Biochemist: How does a minibinder grip a site where arginines crowd beside a hydrophobic patch and an exposed strand? That is the problem posed by this chromo domain-containing protein from Fusarium.

The target sequence is: MAANNQNNQQFEIDCFVCHRVNRRERTVEILVKWADHSEPTWEPEAVLQETADRTLYDYWSDRGGRGRATRLREYHVFRILAKGWNRGQWRFHCQWVGYSTSGDDTTWEPESKVKRIAPAAVAEWDASQAATNRASANQNAPAVNP

The starting binder is: MSSSSSRRRRYLIRFRLEDEDGNELEETLRVKSPEEKLAIIIYAEVERRPDFVVLGVEIEELD

Predicted structure:
């Protein structure tokens, strides 16, 4: 099932054909073949990671890894998985665009860095934590977190 | 003066390929085409090469 931005409908993916790289933005688009045989389209990697992540990881694995296939050395945060105190400061556990949630693929990054490079991901994290805290207040003692 | 999205431009398309033995090679294609047609052209070129893995595609607009 693929994400398509045009009319908010879900389309079934047949396969990922190839990819192209925007070197300036350090982003990737994938040429998607659709199961209904409509014309193939270029789709943003991050959008495909939301709806077809296993297909994406297999695509990169078949090509010897995303680094080999794209020659990109800088990454974008896909989402924040956790926040914790480590080595004297608050850090975010980050999943990167094009990479899985496994321990070998994720990193713990300083909070100040992530706020700078991925403010949207931080905003999403903060919103999810506010919702969790409201749910806990209805059932348990409030959590306090800096 | 034309602002049509169907304006044909020249492109150099470079395919990075891996053969069945693991050797990497590059093939190029020069086309004159509207930009919106490049996806189906590239798809067709990949389909003609079932024995290769396409490692990547680069598209350069030519003047």
């Amino acid at each position: 099932m693929a994400a398509n931005n045009q009319n908010n409908q879900q389309f079934e993916i047949d396969c990922f054909v190839c990819h192209r790289v925007n070197r300036r933005e350090r982003t990737v688009e994938i040429l998607v073949k659709w199961a209904d045989h409509s014309e193939p389209t270029w789709e943003p990697e991050a959008v495909l990671q939301e709806t077809a992540d296993r297909t994406l990881y297999d695509y990169w694995s078949d090509r010897g890894g995303r680094g080999r296939a794209t020659r990109l050395r800088e990454y974008h945060v896909f989402r924040i998985l956790a926040k914790g105190w480590n080595r004297g400061q608050w850090r975010f556990h980050c999943q990167w665009v094009g990479y899985s949630t496994s321990g070998d693929d994720t990193t713990w990054e300083p909070e100040s860095k992530v706020k700078r490079i991925a403010p949207a991901a931080v905003a999403e994290w903060d919103a999810s934590q506010a919702a969790t805290n409201r749910a806990s207040a209805n059932q348990n003692a409030p959590a306090v977190n800096p | 003066m034309s602002s049509s999205s169907s304006r044909r431009r020249r492109y150099l398309i470079r395919f990075r390929l891996e053969d069945e033995d693991g050797n990497e090679l590059e093939e190029t294609l020069r086309v004159k085409s509207p930009e919106e047609k490049l996806a189906i052209i590239i798809y067709a070129e990949v389909e003609r090469r079932p024995d290769f893995v396409v490692l990547g595609v680069e598209i350069e607009e030519l003047d």

Structural biologist: The structures and binding changes here are computed predictions, not observations. Each step edits the binder, starting from the best design so far, and only improvements carry forward.

Biochemist: Take V to W at position 53 and I to Y at position 59, both in strand 3. V53 rests against target R63, while I59 grazes target R20 and W42. Does this favour binding?

Structural biologist: It is predicted to disfavour binding strongly. No reliable pose emerges, so crowding by the larger rings is only a guess.

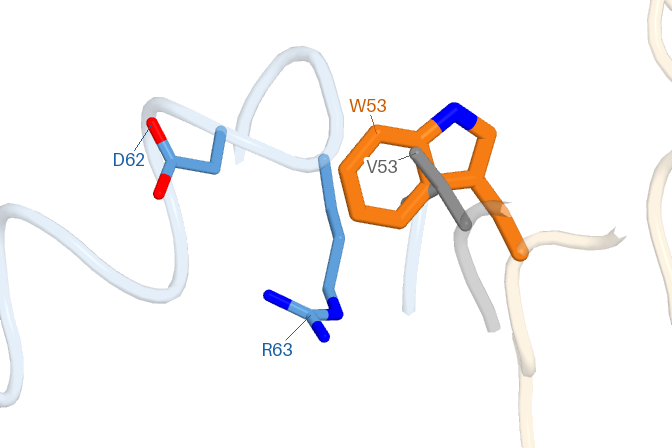
V to W at position 53 near target D62 and R63, with the old side chain gray, the new one orange and target residues blue. In every panel, a dashed line is a polar contact in that particular model; the text goes by what most predictions agree on, which may be fewer bonds.

Biochemist: Consider E to L at position 18, E to D at position 24 and L to I at position 55. Both glutamates form salt bridges with target R68; L55 touches target R63 and R68 and makes a backbone hydrogen bond to target H19. Stronger or weaker?

Structural biologist: Much weaker, as modelled. D24 keeps its bridge, but L18 only brushes target R68, and I55 loses that contact while keeping its others. A looser hold on this arginine probably matters.

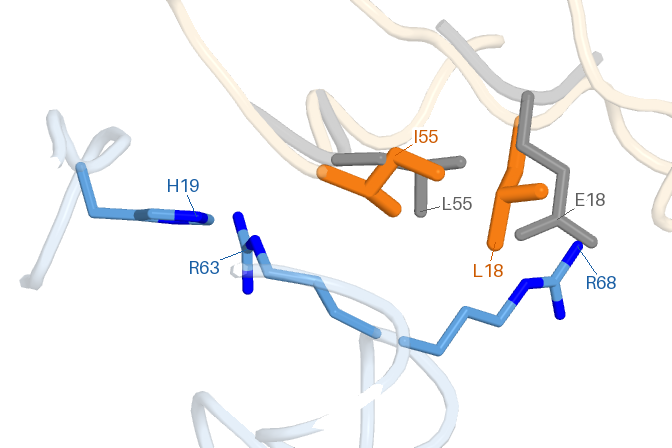
L to I at position 55 and E to L at position 18, with target H19, R63 and R68.

Biochemist: Good or bad: R to P at position 16 and A to L at position 39? R16 hydrogen-bonds to the backbone of target R68 and A69 and lies against target R71. A39 skims target L31, P40 and W42.

Structural biologist: Very bad in the prediction, with no trustworthy pose. Proline may disrupt strand 1, or leucine may not fit.

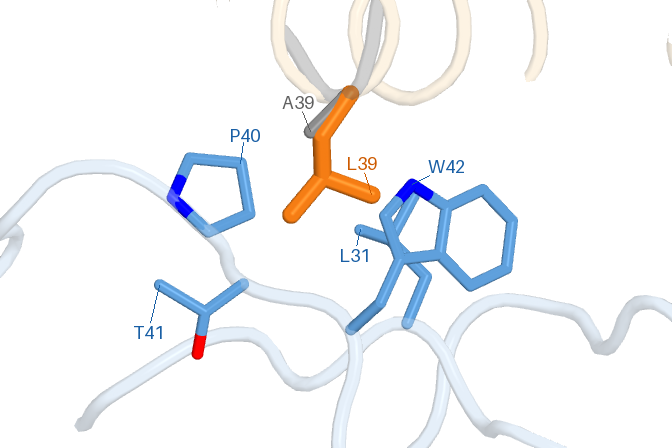
A to L at position 39, laid onto the earlier pose, with target L31, P40, T41 and W42.

Biochemist: What about R to Q at position 16, replacing that same arginine, and V to E at position 57? V57 sits against target C18 and pairs its backbone with target H19.

Structural biologist: Predicted binding is heavily disfavoured, and the placement is uncertain. Putting a charge at a hydrophobic contact could be costly, as could losing the arginine's hydrogen bonds.

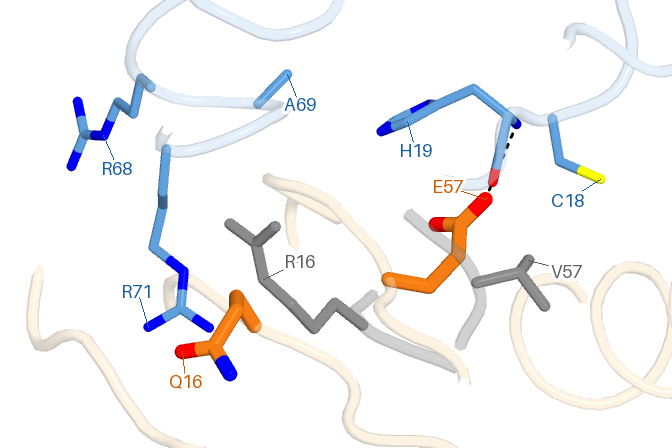
V to E at position 57 and R to Q at position 16, with target C18, H19, R68, A69 and R71.

Biochemist: This step combines I to R at position 42, V to T at position 53 and L to P at position 55. I42, in helix 1, meets target L31 and W42. The other two touch target R63, and L55 also holds target H19 and R68. How is the grip?

Structural biologist: Expected to be far weaker, with no dependable pose. Proline cannot donate a backbone hydrogen bond, and arginine suits a hydrophobic patch poorly; either might be responsible.

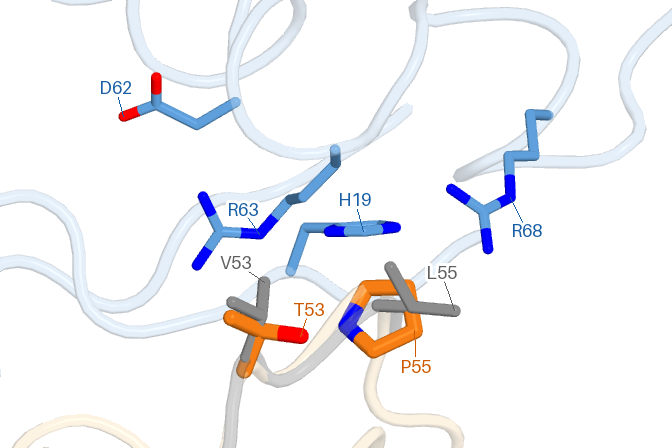
L to P at position 55 and V to T at position 53, laid onto the earlier pose, with target H19, D62, R63 and R68.

Biochemist: Good or bad: R to E at position 16 with E to R at position 58? R16 bonds to the target backbone amid like charges, and E58 bridges to target R23.

Structural biologist: Very bad, computationally. Neither new residue finds a steady partner, and binder E24 and L55 lose target R68. The hydrogen bonds of R16 may outweigh its charge repulsion, though the lost E58 bridge could also explain this.

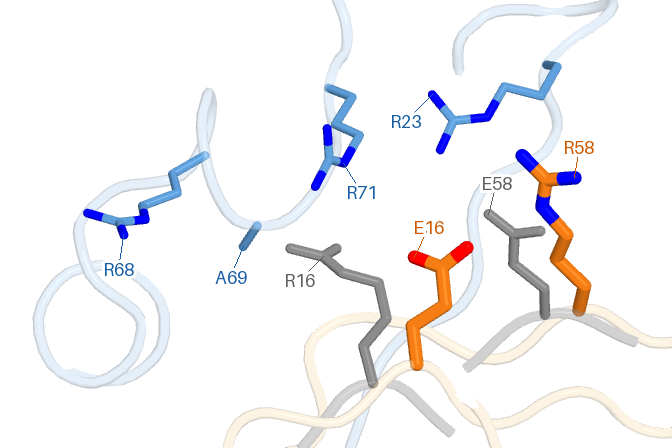
R to E at position 16 and E to R at position 58, with target R23, R68, A69 and R71.

Biochemist: Does I to V at position 42 with V to L at position 53 favour binding? I42 contacts target L31 and W42, and V53 contacts target R63.

Structural biologist: It is predicted to favour binding, and this becomes the best design so far. Both residues keep the same partners, so the contacts do not explain the gain.

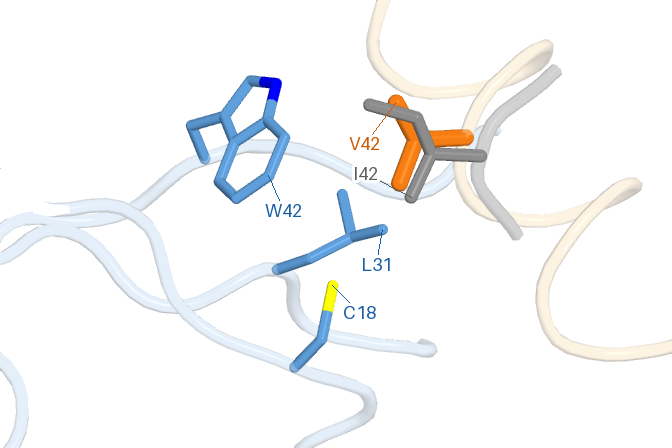
I to V at position 42, with target C18, L31 and W42.

Biochemist: Now G to S at position 56 and E to R at position 58. G56 hardly reaches target H19, while E58 pairs with target R23. Stronger or weaker?

Structural biologist: Weaker in the model. S56 settles against target H19, but R58 has no stable contact. The lost salt bridge plausibly costs more than serine adds.

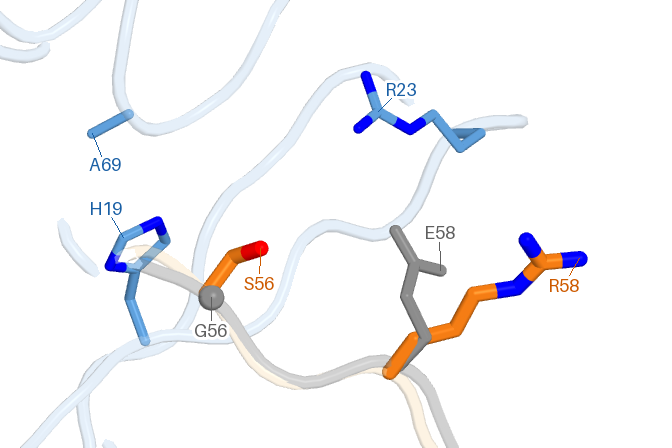
G to S at position 56 and E to R at position 58, with target H19, R23 and A69.

Biochemist: Good or bad: S to R at position 6, S to R at position 33 and G to E at position 56? Neither serine steadily touches the target, and G56 grazes target H19.

Structural biologist: Good, as predicted, and all three carry forward. E56 forms salt bridges with target R23 and R71, while the new arginines find no lasting partner. The glutamate is the likeliest cause, although it is not tested alone.

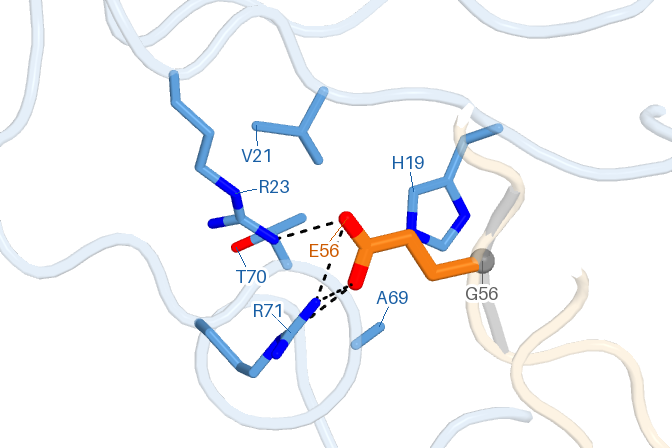
G to E at position 56, with target H19, R23 and R71.

Biochemist: Take Y to M at position 43, L to E at position 53 and V to E at position 57. Y43 lies against target V17, K33 and P40, hydrogen-bonding to the lysine. L53 meets target R63, and V57 target C18 and H19. Is binding favoured?

Structural biologist: The model strongly disfavours it and gives no convincing pose. Lost hydrophobic packing may outweigh any attraction between the added acids and the target's arginines.

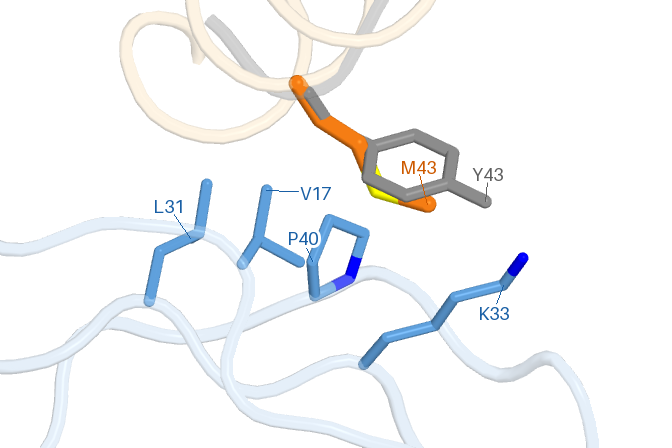
Y to M at position 43, with target V17, L31, K33 and P40.

Biochemist: Do V to W at position 54 and V to F at position 57 tighten or loosen the grip? Both valines touch target C18, with backbone hydrogen bonds to target R63 and H19 respectively.

Structural biologist: They loosen the predicted grip greatly. The pose is unresolved, but there may be too little room for rings around target C18.

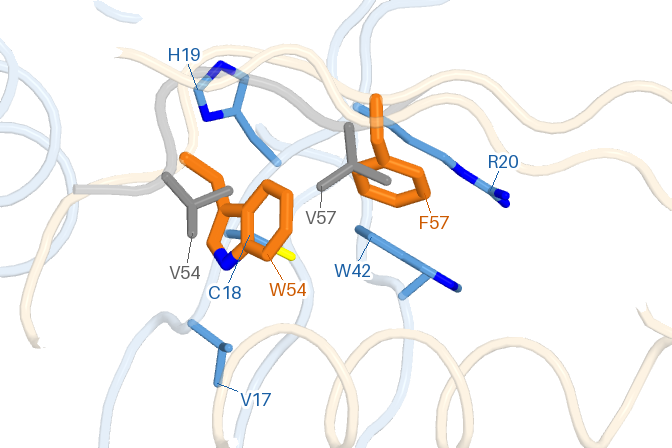
V to F at position 57 and V to W at position 54, with target V17, C18, H19 and W42.

Biochemist: Good or bad: E to K at position 18, P to S at position 34 and E to G at position 56? E18 bridges to target R68, and E56 to target R23 and R71. P34, in a loop, has no steady contact.

Structural biologist: Very bad for computed binding. Those bridges vanish, as do the ones from binder E24 to target R68 and binder K37 to target E39. Poorer charge matching is the likely reason.

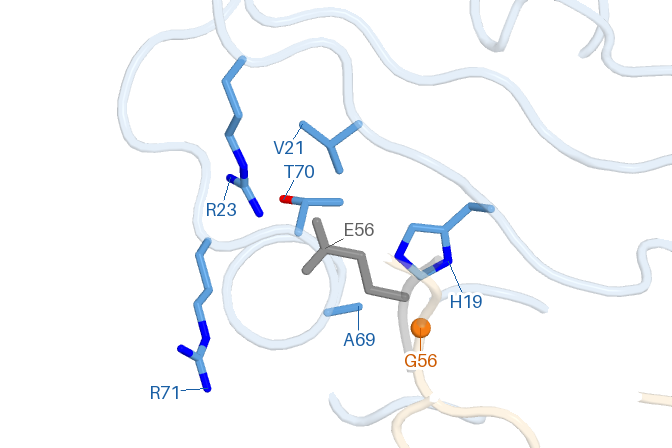
E to G at position 56, with target H19, R23 and R71.

Biochemist: What of S to V at position 5 and V to Y at position 57? S5 has no regular partner, and V57 adjoins target C18 and H19.

Structural biologist: Binding is expected to be strongly disfavoured. Without a credible pose, I can only suspect the bulk of Y57.

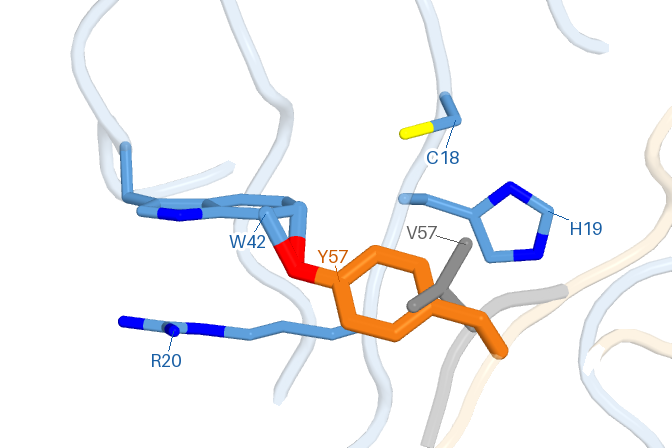
V to Y at position 57, with target C18, H19, R20 and W42.

Biochemist: This step has V to I at position 46, L to K at position 53 and E to G at position 56. Their present target partners are V17, R63, and the pair R23 and R71, respectively. Stronger or weaker?

Structural biologist: Far weaker, by prediction. I46 adds target C18, and K53 switches to a hydrogen bond with the backbone of target D62. The bridges from binder positions 18 and 56 disappear, and the new contacts apparently cannot compensate.

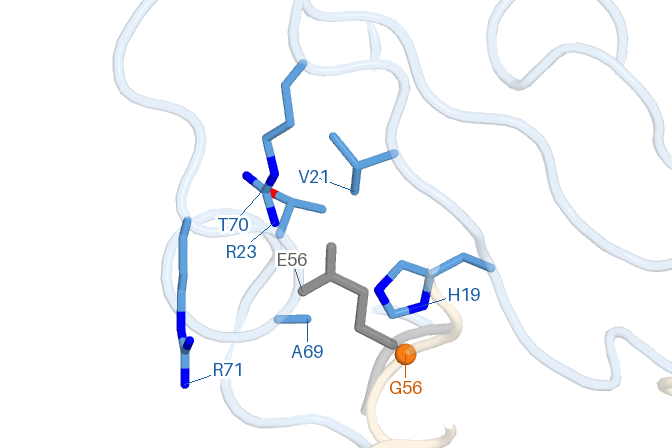
E to G at position 56, beside target H19, R23 and R71.

Biochemist: Good or bad: E to I at position 56 and V to Q at position 57? E56 holds target R23 and R71, and V57 target C18 and H19.

Structural biologist: Very bad, as modelled. I56 leans on target T70 and R71, while Q57 pairs its backbone with target H19 and V21 and touches target W42. These seem poor substitutes for the salt bridges and the cysteine contact.

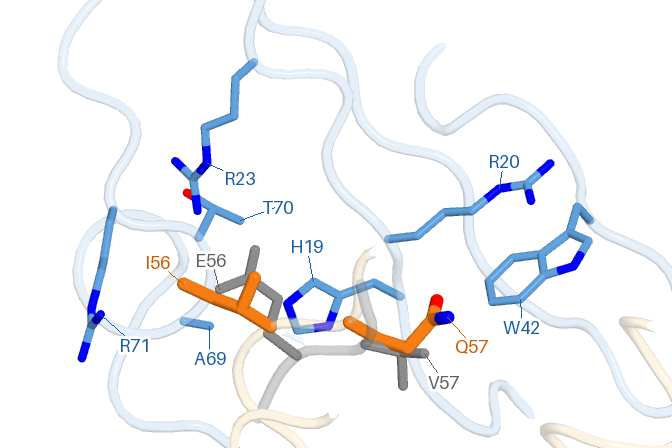
E to I at position 56 and V to Q at position 57, with target H19, R23, W42, T70 and R71.

Biochemist: Do I to V at position 40 and E to Q at position 47 favour binding? Both are in helix 1, where I40 rests on target E39 and P40 and E47 has no consistent contact.

Structural biologist: They favour predicted binding, and both join the best design so far. V40 keeps the same partners and Q47 gains none, so the contacts leave this unexplained.

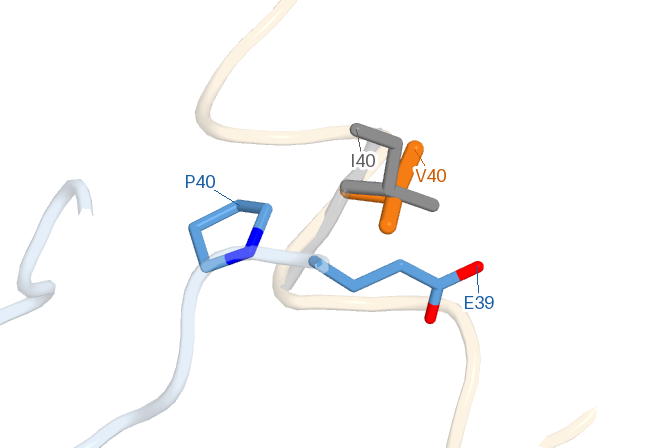
I to V at position 40, with target E39 and P40.

Biochemist: Consider A to G at position 39, V to I at position 40 and E to G at position 56. A39 skims the patch around target W42, and V40 meets target E39 and P40. E56 now touches target H19 besides bridging its two arginines. Stronger or weaker?

Structural biologist: Weaker, the model predicts. The glycines make only glancing contact and I40 loses target E39, although binder E24 gains a bridge to target R71. Losing the E56 bridges probably contributes.

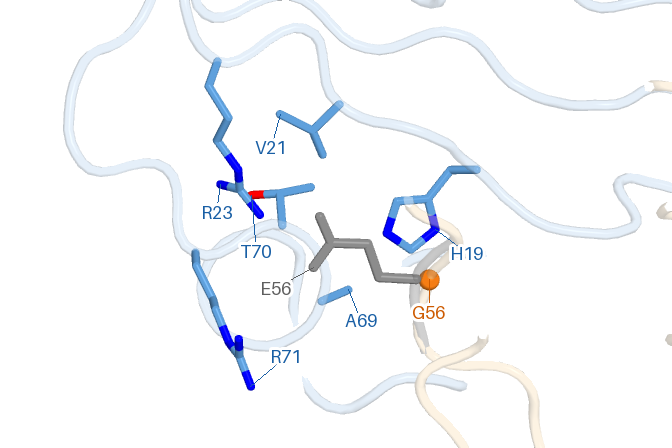
E to G at position 56, near target H19, R23 and R71.

Biochemist: Good or bad: V to W at position 54, E to S at position 56 and V to Q at position 57? Both valines contact target C18, and E56 engages target H19, R23 and R71.

Structural biologist: Very bad for expected binding. The backbone hydrogen bonds survive, S56 touches target H19 and Q57 reaches target W42. However, the cysteine contacts and E56 bridges go, binder V40 loses target P40, and binder L55 loses target R68. Backbone pairing alone appears insufficient.

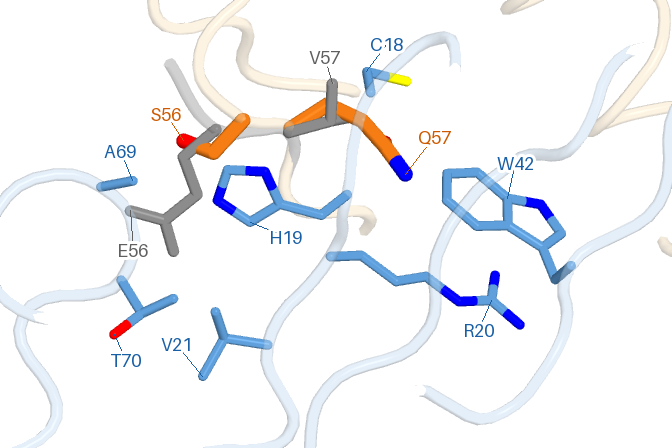
V to Q at position 57 and E to S at position 56, with target C18, H19 and W42.

Biochemist: Which design is best overall?

Structural biologist: The one carrying R6, R33, V40, V42, Q47, L53 and E56. It has a confidently modelled interface and is predicted to bind far better than the start.

Its sequence is: MSSSSRRRRRYLIRFRLEDEDGNELEETLRVKRPEEKLAVIVYAEVQRRPDFLVLEVEIEELD

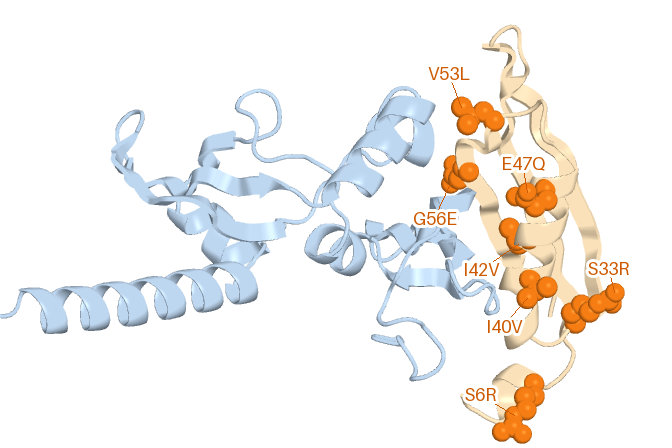
The final complex, with the target pale blue, the binder pale orange and side chains that differ from the start as orange spheres.

Biochemist: So what does this target want from a binder?

Structural biologist: The predictions favour a strand whose backbone bonds to target H19 and R63, with compact V54 and V57 against target C18, and L53 and L55 against target R63. They favour acids placed to meet arginines: binder E18 and E24 for target R68, E56 for target R23 and R71, and E58, which ends up paired with target R71. Binder R16 hydrogen-bonds to the target backbone despite its charge.

On the helix, V40, V42, Y43 and V46 cover the patch around target V17, L31, P40 and W42, while binder K37 pairs with target E39. Since the edits come in groups, single-position preferences are inferences. Still, the predictions argue against aromatic rings at positions 53, 54 and 57, polar replacements at 53 or 57, proline in the contacting strands, and removing R16 or the bridging glutamates.